The target is a bacterial L-rhamnose mutarotase, an enzyme that interconverts the α and β forms of the sugar rhamnose. Its binding site is a largely hydrophobic pocket, flanked by a loop on one side and a charged helical surface on the other.

Target sequence: MDSLRSGTRRGWALISLRKRPGRTCLRAMKTFSNKNNYERTTIMIRRAFTMRLKPGALAEYTRNHNEIWPELVEEIERSGIATITTFEQDPVLFLFSEITDEAAWDRLWHSEIHDRWAEVMGPFMEFREDGLVDFGELREIFRCETRAGEKG

The starting design is a 94-residue minibinder: SEELEADIEELLEEVEEVVEEADALGDEEALEIAEDLREDVVEYLEQGMASRHSIRKMAETIRETKAEYGGKWTKKAAKMARIRVRRIMSRHYI

Predicted starting complex, target first:
Amino acid sequence: MDSLRSGTRRGWALISLRKRPGRTCLRAMKTFSNKNNYERTTIMIRRAFTMRLKPGALAEYTRNHNEIWPELVEEIERSGIATITTFEQDPVLFLFSEITDEAAWDRLWHSEIHDRWAEVMGPFMEFREDGLVDFGELREIFRCETRAGEKG
Amino acid sequence: SEELEADIEELLEEVEEVVEEADALGDEEALEIAEDLREDVVEYLEQGMASRHSIRKMAETIRETKAEYGGKWTKKAAKMARIRVRRIMSRHYI
């Protein structure tokens, strides 16, 4: 019985990790040629998305992240997610991240520690009538890097 | 692993029980929802990325929902179980 490993993945549309055909994201920028740019040794991909909170959930959502579990932080790092920055315009959350490869979030989302985190956070999230969480991918349409980010 | 396969088997048994009992009640809408639940679970498992925790939680959720709704897989019970199971499958938040 081989149903444990599907060789195909299309089920949840939100896992569309493959179709990036030859995006070459750093030809013109050269910004990561700065060798003292910390310990990041890989070219980062950016991924952003929205989430929606239930009415009144912002304070608890924020508190839980201020008290984020160390084990979850370890899994975020192991998944290849270098940064997560979340902005709120209650009830909408805008999350921005820098990741090592396009599969990084999928690794986190399917980890056991994230399953536990999701049980804690799910009560604060808005879900659609079909049971799926209110989630929206954001497409990057512009990026400008200047020397101001390097500061003297 | 043997433990993961046992958890999967338990979940599939719980799902099949939903289908069989909804069918036995003669409620065509409940049966349709139960069959949709079964399809959802099978597709999720076929992705190959389900954790033991998620699988056990789904089985528990099905059992708890049945108890909450008086032990019968009526339309309301089946719908609630499917929604709750789908929420467990939907992981795109942090």
């Amino acid at each position: 019985m081989d149903s444990l490993r599907s060789g195909t993945r299309r089920g949840w549309a939100l896992i569309s990790l493959r179709k990036r055909p030859g995006r070459t994201c750093l030809r013109a920028m050269k910004t990561f040629s700065n060798k003292n740019n910390y310990e990041r040794t890989t070219i980062m991909i950016r991924r952003a998305f929205t989430m929606r909170l239930k009415p009144g959930a912002l304070a608890e959502y924020t508190r839980n992240h201020n008290e984020i579990w160390p084990e979850l932080v370890e899994e975020i790092e192991r998944s290849g997610i270098a940064t997560i920055t979340t902005f709120e315009q209650d009830p909408v959350l805008f999350l921005f991240s820098e990741i090592t490869d396009e599969a990084a979030w999928d690794r986190l989302w399917h980890s056991e520690i994230h399953d536990r985190w999701a049980e804690v956070m799910g009560p604060f999230m808005e879900f659609r009538e079909d049971g799926l969480v209110d989630f929206g991918e954001l497409r990057e349409i512009f990026r400008c890097e200047t020397r101001a980010g390097e500061k003297g | 692993s043997e433990e993961l396969e046992a958890d999967i088997e338990e979940l599939l048994e719980e799902v099949e029980e939903v289908v069989e009992e909804a069918d036995a009640l003669g409620d065509e809408e409940a049966l349709e929802i139960a069959e949709d639940l079964r399809e959802d679970v099978v597709e999720y498992l076929e992705q190959g990325m389900a954790s033991r925790h998620s699988i056990r939680k789904m089985a528990e959720t099905i059992r708890e929902t049945k108890a909450e709704y008086g032990g019968k897989w009526t339309k309301k019970a089946a719908k609630m179980a499917r929604i709750r199971v789908r929420r467990i499958m939907s992981r795109h938040y942090i």

All structures here are predicted, and each outcome is computed from the modelled interface, not measured.

At the start, the binder's C-terminal tail, Ser90 to Ile94, reaches into the pocket. Its fourth helix lays Arg86 and Arg87 against the target loop around Gly131, while its third helix and the preceding loop face the target from His110 to Glu119. Each variant is made from and compared with the working design, the best so far.

Variant 1 combines Ile8Gly, Arg87Leu and Ile94Val, and the predicted effect is strongly negative. It cannot be placed reliably on the target, so only the old contacts offer clues. Binder Arg87 lies against target Phe127 and Gly131, and binder Ile94 reaches target Ile76 and Trp105. Valine may underfill that space, while glycine could destabilize the binder's first helix, away from the interface.

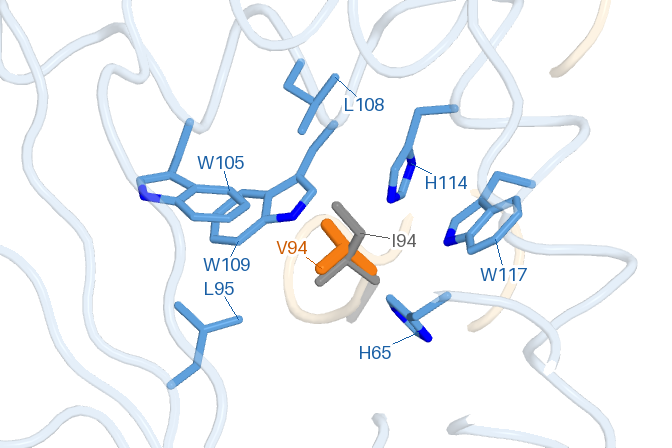
Ile94Val with target His65, Trp105 and Leu108, showing the old side chain in gray, the new one in orange and target residues in blue. Throughout, dashed lines are the polar contacts of just the one model drawn; the discussion ignores those that don't recur across predictions.

Variant 2, with Glu5Asn, Arg86Tyr and Tyr93Trp, ranks worse. Binder Tyr93 normally nestles among target Met51, Ala118, Met121, Gly122, Met125, Phe127 and Val133, and tryptophan keeps all but Met51. Tyrosine at 86 meets target Leu132 but forfeits arginine's hydrogen bond to the Asp130 backbone. The binder shifts, its Ser90 loses hold of target Leu132 and Val133, and its Asn5 only grazes target Arg9. A looser grip on the target loop may be the cost.

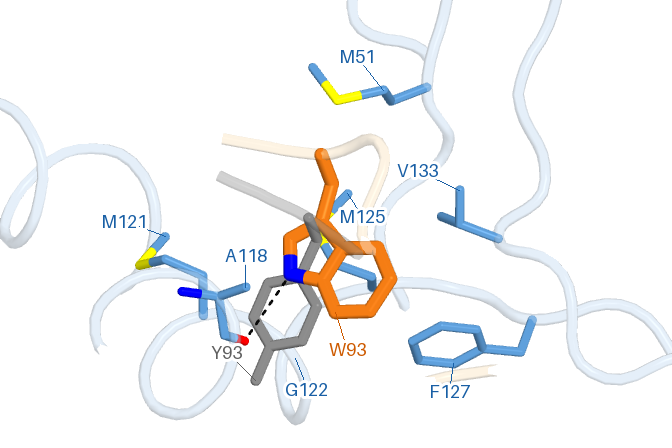
Tyr93Trp with target Met51, Met121, Met125 and Phe127.

Variant 3 carries Glu39Asp, Glu43Asp and His92Tyr, and is predicted to be beneficial. Tyrosine rests against target Trp109 and Phe135, as histidine does, and its larger ring plausibly suits these aromatic neighbors better. In the binder's second helix, Asp39 only brushes target Arg5 and Asp43 has no lasting contact. Tyrosine is the likeliest contributor, though it is not tested alone. All three mutations enter the working design.

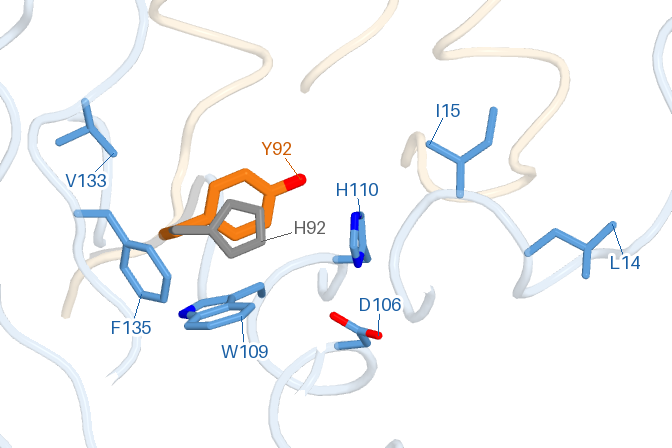
His92Tyr with target Trp109, His110 and Phe135.

Ile83Val, Arg86Glu and Ile94Ala make up variant 4, which ranks far worse. No dependable model of the complex emerges. In the working design, Ile83 skims the target loop and Arg86 forms a salt bridge with target Asp130, which glutamate would be expected to repel. Alanine at 94 also removes most of the side chain that reaches target Ile76 and Trp105. Either loss could matter.

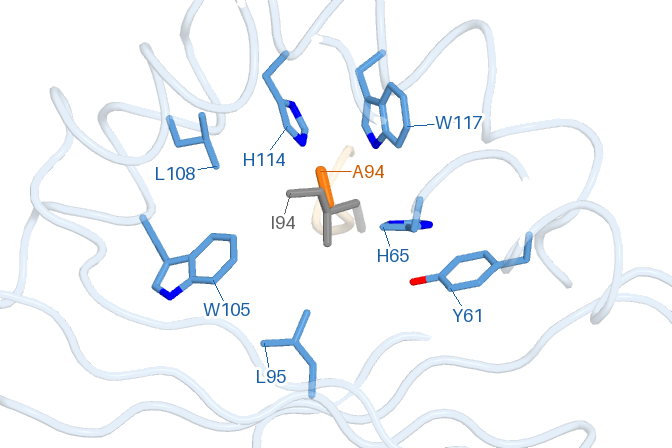
Ile94Ala with target Tyr61, His65 and Trp105.

Variant 5 introduces Ser51Lys, Tyr92Glu and Tyr93Val, and is predicted to be very harmful. In a shifted pose, valine loses tyrosine's contacts with target Met51, Ala118, Gly122 and Phe127. Glutamate stays beside target Trp109 and Phe135, putting a charge where a ring probably fits better. Lysine at loop position 51 touches target Asp115 without serine's hydrogen bond. Poorer filling of the pocket is a likely part of the explanation.

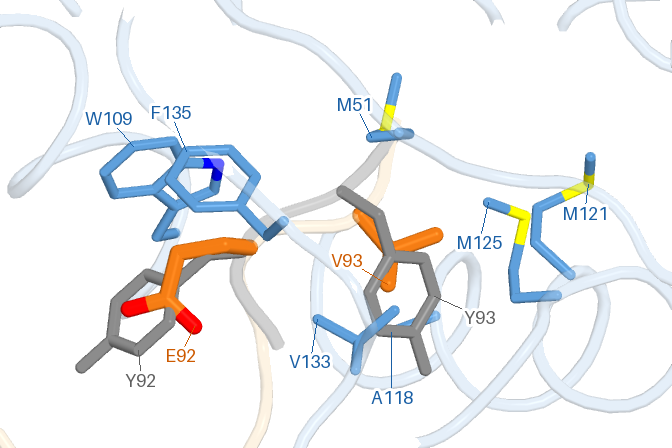
Tyr93Val and Tyr92Glu with target Trp109, Met121, Met125 and Phe135.

For variant 6, Arg52Glu, Ile83Thr and Tyr92Leu, the predicted effect is large and negative. Binder position 52, previously free of the target, gains a backbone hydrogen bond to target Glu112 but brings a negative charge close to it. Leucine still meets target Trp109 and Phe135, and threonine makes only glancing contact with the target loop. Repulsion, loss of aromatic packing and threonine's lower helix propensity are all possible causes.

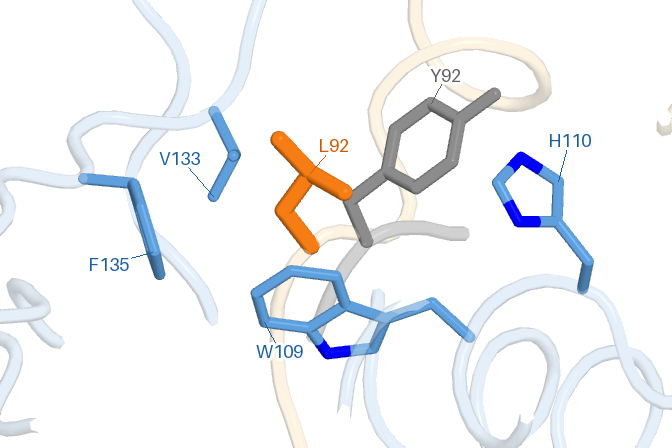
Tyr92Leu with target Trp109 and Phe135.

Variant 7 brings together Val42Pro, Tyr93Trp and Ile94His, and is predicted to be strongly deleterious. The two tail side chains roughly trade places: tryptophan moves to target Ile76 and Trp105, while histidine takes tyrosine's place by target Ala118, Met121 and Met125. Polar histidine is probably a poor match there. Proline has no steady contact with the target but may disrupt the binder's second helix.

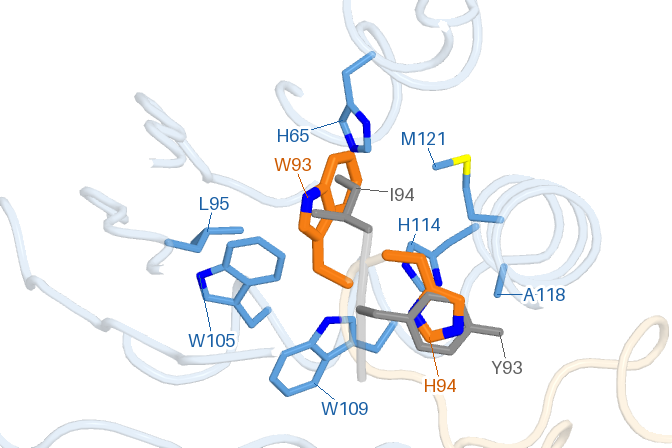
Tyr93Trp and Ile94His with target His65, Trp105, Ala118 and Met121.

Variant 8, with Tyr44Lys, Ser51Gln and Tyr93Phe, is predicted to be neutral. Phenylalanine preserves most of the pocket contacts, losing target Phe127 and the hydrogen bond to the Ala118 backbone. Lysine turns a faint contact with target His110 into a hydrogen bond, and glutamine bonds to that residue's backbone in place of serine's bond to target Asp115. Gains and losses may cancel, and the working design stays unchanged.

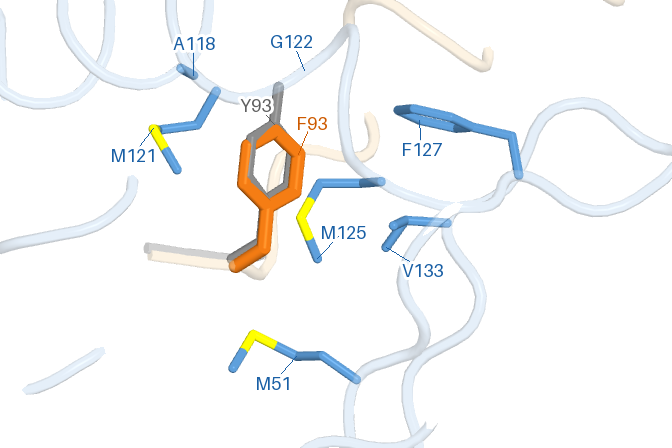
Tyr93Phe with target Met51, Ala118, Met125 and Phe127.

Variant 9 pairs Met49Asn with Ile83Gly and ranks much worse. Asparagine keeps methionine's contact with target His110. Glycine gives up only light contacts of its own, but nearby binder Arg86 loses its salt bridge to target Asp130 and its packing against Gly131. Because glycine favors flexibility, a loosened fourth helix is a reasonable inference, although the two mutations are not separated.

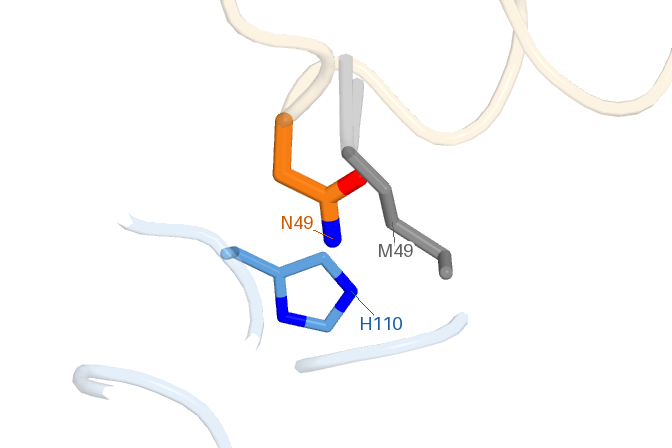
Met49Asn beside target His110, with the old binder laid onto the new pose.

Leu45Val, Lys57His and Tyr93Leu give variant 10 a strongly negative predicted effect. Leucine at 93 still touches target Ala118 and Val133 but loses the pocket methionines and Phe127, suggesting that hydrophobicity without a ring's size and shape is insufficient. The binder shifts, and its Arg91 loses the salt bridge to target Asp115. Histidine at 57 makes fuller contact with target Glu119, while position 45 stays off the interface.

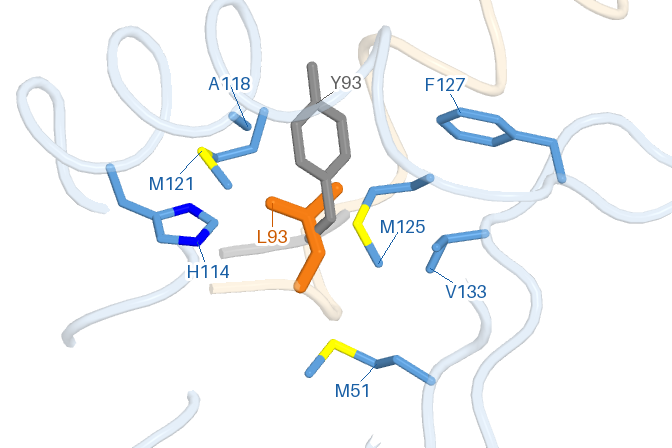
Tyr93Leu with target Ala118, Met121, Met125 and Val133.

Variant 11 contains Leu12Met, Glu46Arg and Met49Ser, and is predicted to be harmless, with no clear gain. Binder positions 12 and 46 have no stable target contacts before or after, and serine still meets target His110. Target Glu119 gains a salt bridge with binder Lys57 and loses packing with binder His53. Methionine appears dispensable at 49, but none of these mutations is kept.

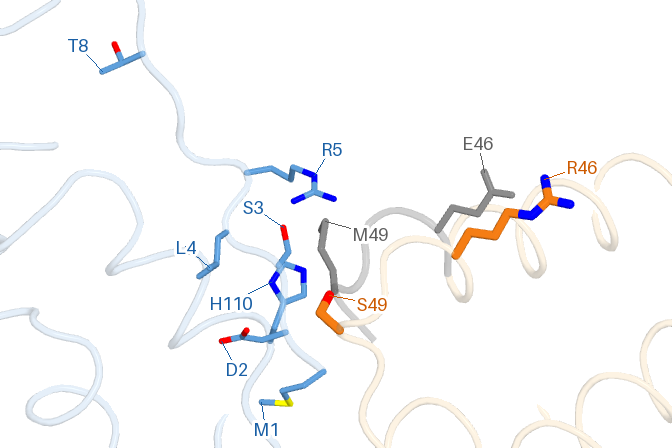
Met49Ser and Glu46Arg with target Leu4, Arg5 and His110.

Variant 12, with Met49Glu, His53Tyr and Ser54Ala, ranks better. Glutamate adds a hydrogen bond to the existing contact with target His110. Tyrosine lies along target Asp115 and Arg116, now reaching Glu112, and retains the hydrogen bond to Glu119. As the pose adjusts, binder Lys57 forms a salt bridge with that same Glu119. Alanine, like serine, only skims target Asp115 but may steady the binder's third helix. Together they seem to match this polar surface better, and all three join the working design.

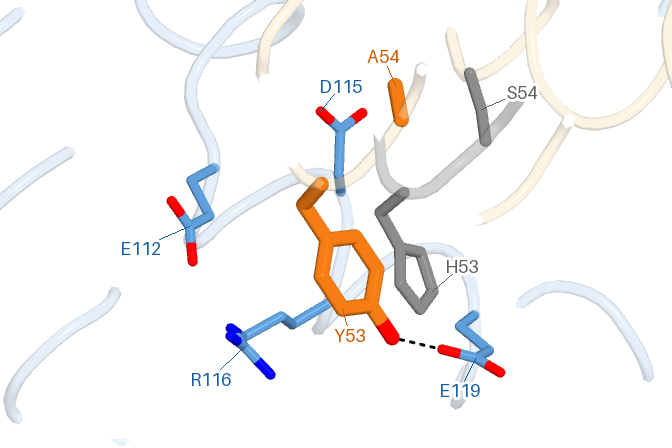
His53Tyr and Ser54Ala with target Glu112, Asp115, Arg116 and Glu119.

In variant 13, Tyr92Phe and Tyr93Ser are together predicted to be highly deleterious. Phenylalanine leaves its packing site at target Trp109 and Phe135 for Ala118, Phe127 and Val133, while serine ends up by target Met51 and Leu95. Binder Arg91 loses its salt bridge, and binder Ile94 parts from target Trp105. The tail apparently rearranges to fill the space vacated by the ring at 93.

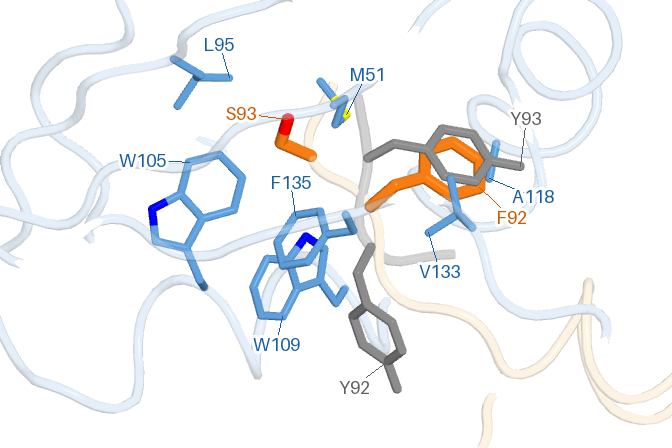
Tyr93Ser and Tyr92Phe with target Met51, Leu95, Trp109 and Val133.

Variant 14 has Arg82Lys, Tyr92Val and Tyr93Phe, and the predicted effect is negative. Valine keeps target Trp109 and Phe135 as neighbors and adds Ile15, while position 82 makes no steady contact. Phenylalanine fills the pocket but lacks tyrosine's hydrogen bond to the target Ala118 backbone. Since it is tolerated in variant 8, suspicion falls on losing the ring at 92, though the accompanying mutations differ.

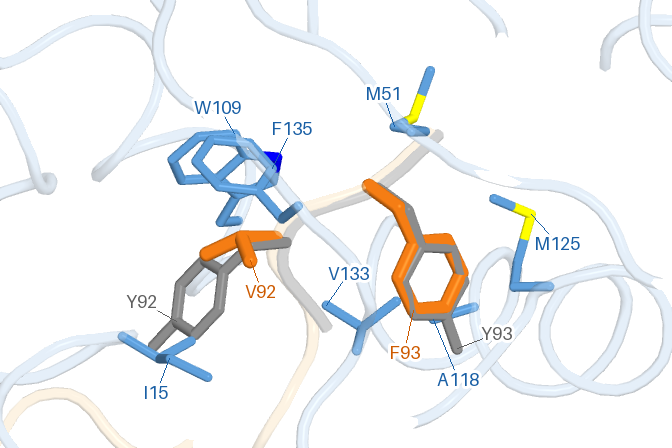
Tyr93Phe and Tyr92Val with target Ile15, Trp109, Ala118 and Phe135.

Variant 15, Ser51Tyr with Tyr53Glu, is predicted to be harmful. Tyrosine at 51 leans on target Ser111, Glu112 and Asp115 but loses serine's hydrogen bond. At 53, broad packing and the bond to target Glu119 dwindle to a faint contact with Asp115, and the binder moves. This acidic stretch of the target probably disfavors another carboxylate.

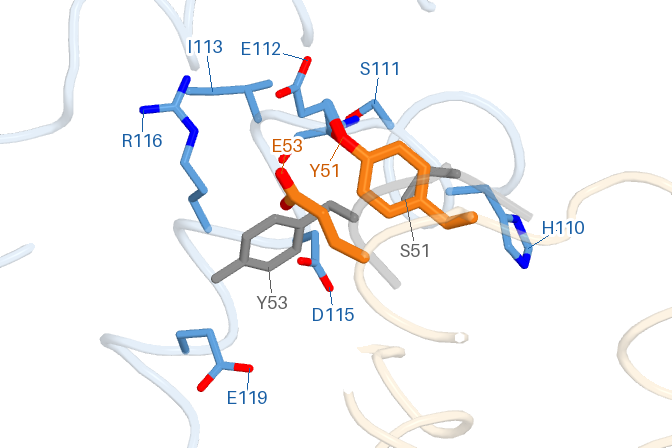
Ser51Tyr and Tyr53Glu with target Glu112, Asp115, Arg116 and Glu119.

With Glu32Asp, Arg82Ile and Tyr93Arg, variant 16 ranks far worse. Its position on the target is too uncertain to assign contacts. Binder Glu32 and Arg82 have no steady partners on the target beforehand, whereas Tyr93 occupies the pocket. The cost of burying arginine's charge among hydrophobic side chains is the most plausible explanation.

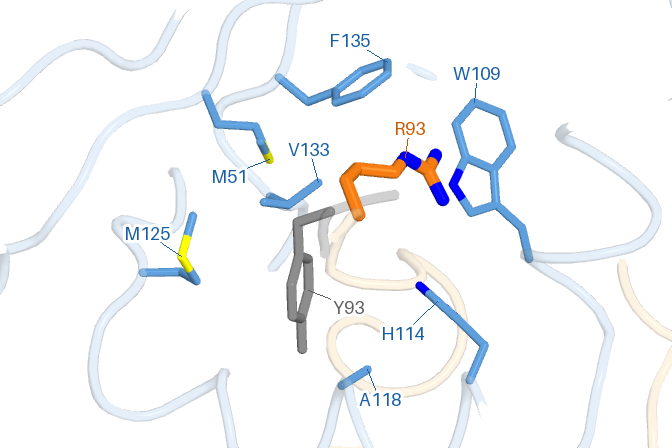
Tyr93Arg with target Met51, Ala118, Met125 and Val133.

Variant 17 combines Met58Ile and Met89Ile, and is predicted to be helpful. Neither methionine has a stable target contact. In the shifted pose, Ile89 at the end of the binder's fourth helix settles against target Trp12, while Ile58 in the third helix stays off the interface. The new hydrophobic contact may explain the gain, though an effect of Ile58 on the fold is also possible. Both mutations are kept.

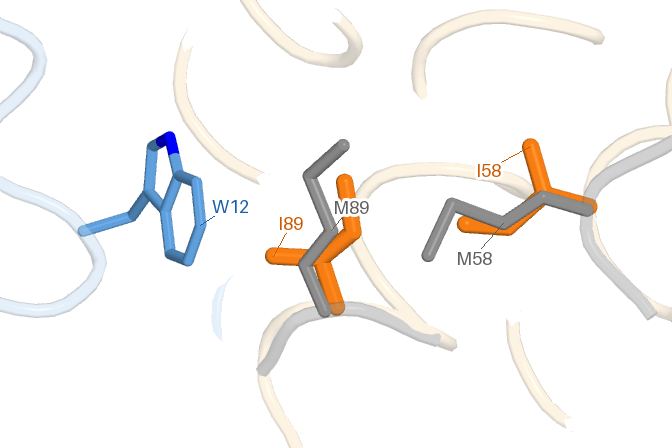
Met89Ile and Met58Ile with target Trp12.

Variant 17 is the best design overall, ranking far better than the start, with a confidently predicted interface. It carries Glu39Asp, Glu43Asp, Met49Glu, His53Tyr, Ser54Ala, Met58Ile, Met89Ile and His92Tyr.

Final sequence: SEELEADIEELLEEVEEVVEEADALGDEEALEIAEDLRDDVVDYLEQGEASRYAIRKIAETIRETKAEYGGKWTKKAAKMARIRVRRIISRYYI

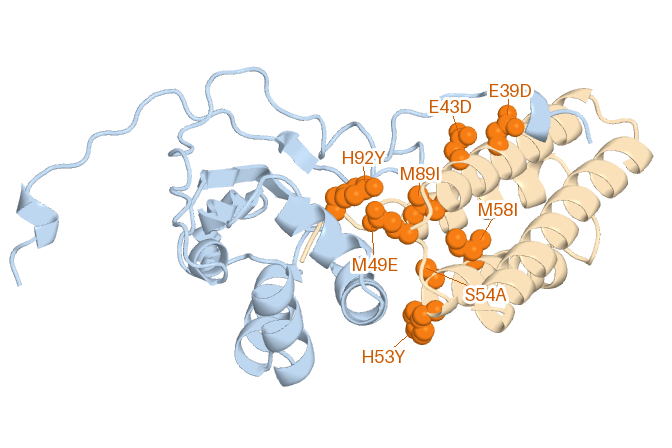
The final complex, with the target in pale blue, the binder in pale orange and side chains that differ from the start as orange spheres.

The predictions favor a binder anchored by its tail: Tyr92 against target Trp109 and Phe135, Tyr93 in the methionine-lined pocket, and Ile94 against target Ile76 and Trp105, its backbone bonded to target Tyr61 and His65. Phenylalanine can be tolerated at 93, but variants with smaller, larger or charged residues there all rank worse, as do those replacing Ile94 or removing the ring at 92. These preferences are inferred from mutations made in combination.

Around the pocket, the models favor binder Glu49 and Ser51 hydrogen bonding to target His110 and Asp115, tyrosine at 53 along the target helix, and isoleucine at 89 against target Trp12. Positive side chains at binder 57, 86 and 91 pair with target Glu119, Asp130 and Asp115, respectively. The predictions argue against acidic residues facing these target carboxylates, and against glycine or proline within the binder's helices, even where they make little contact with the target.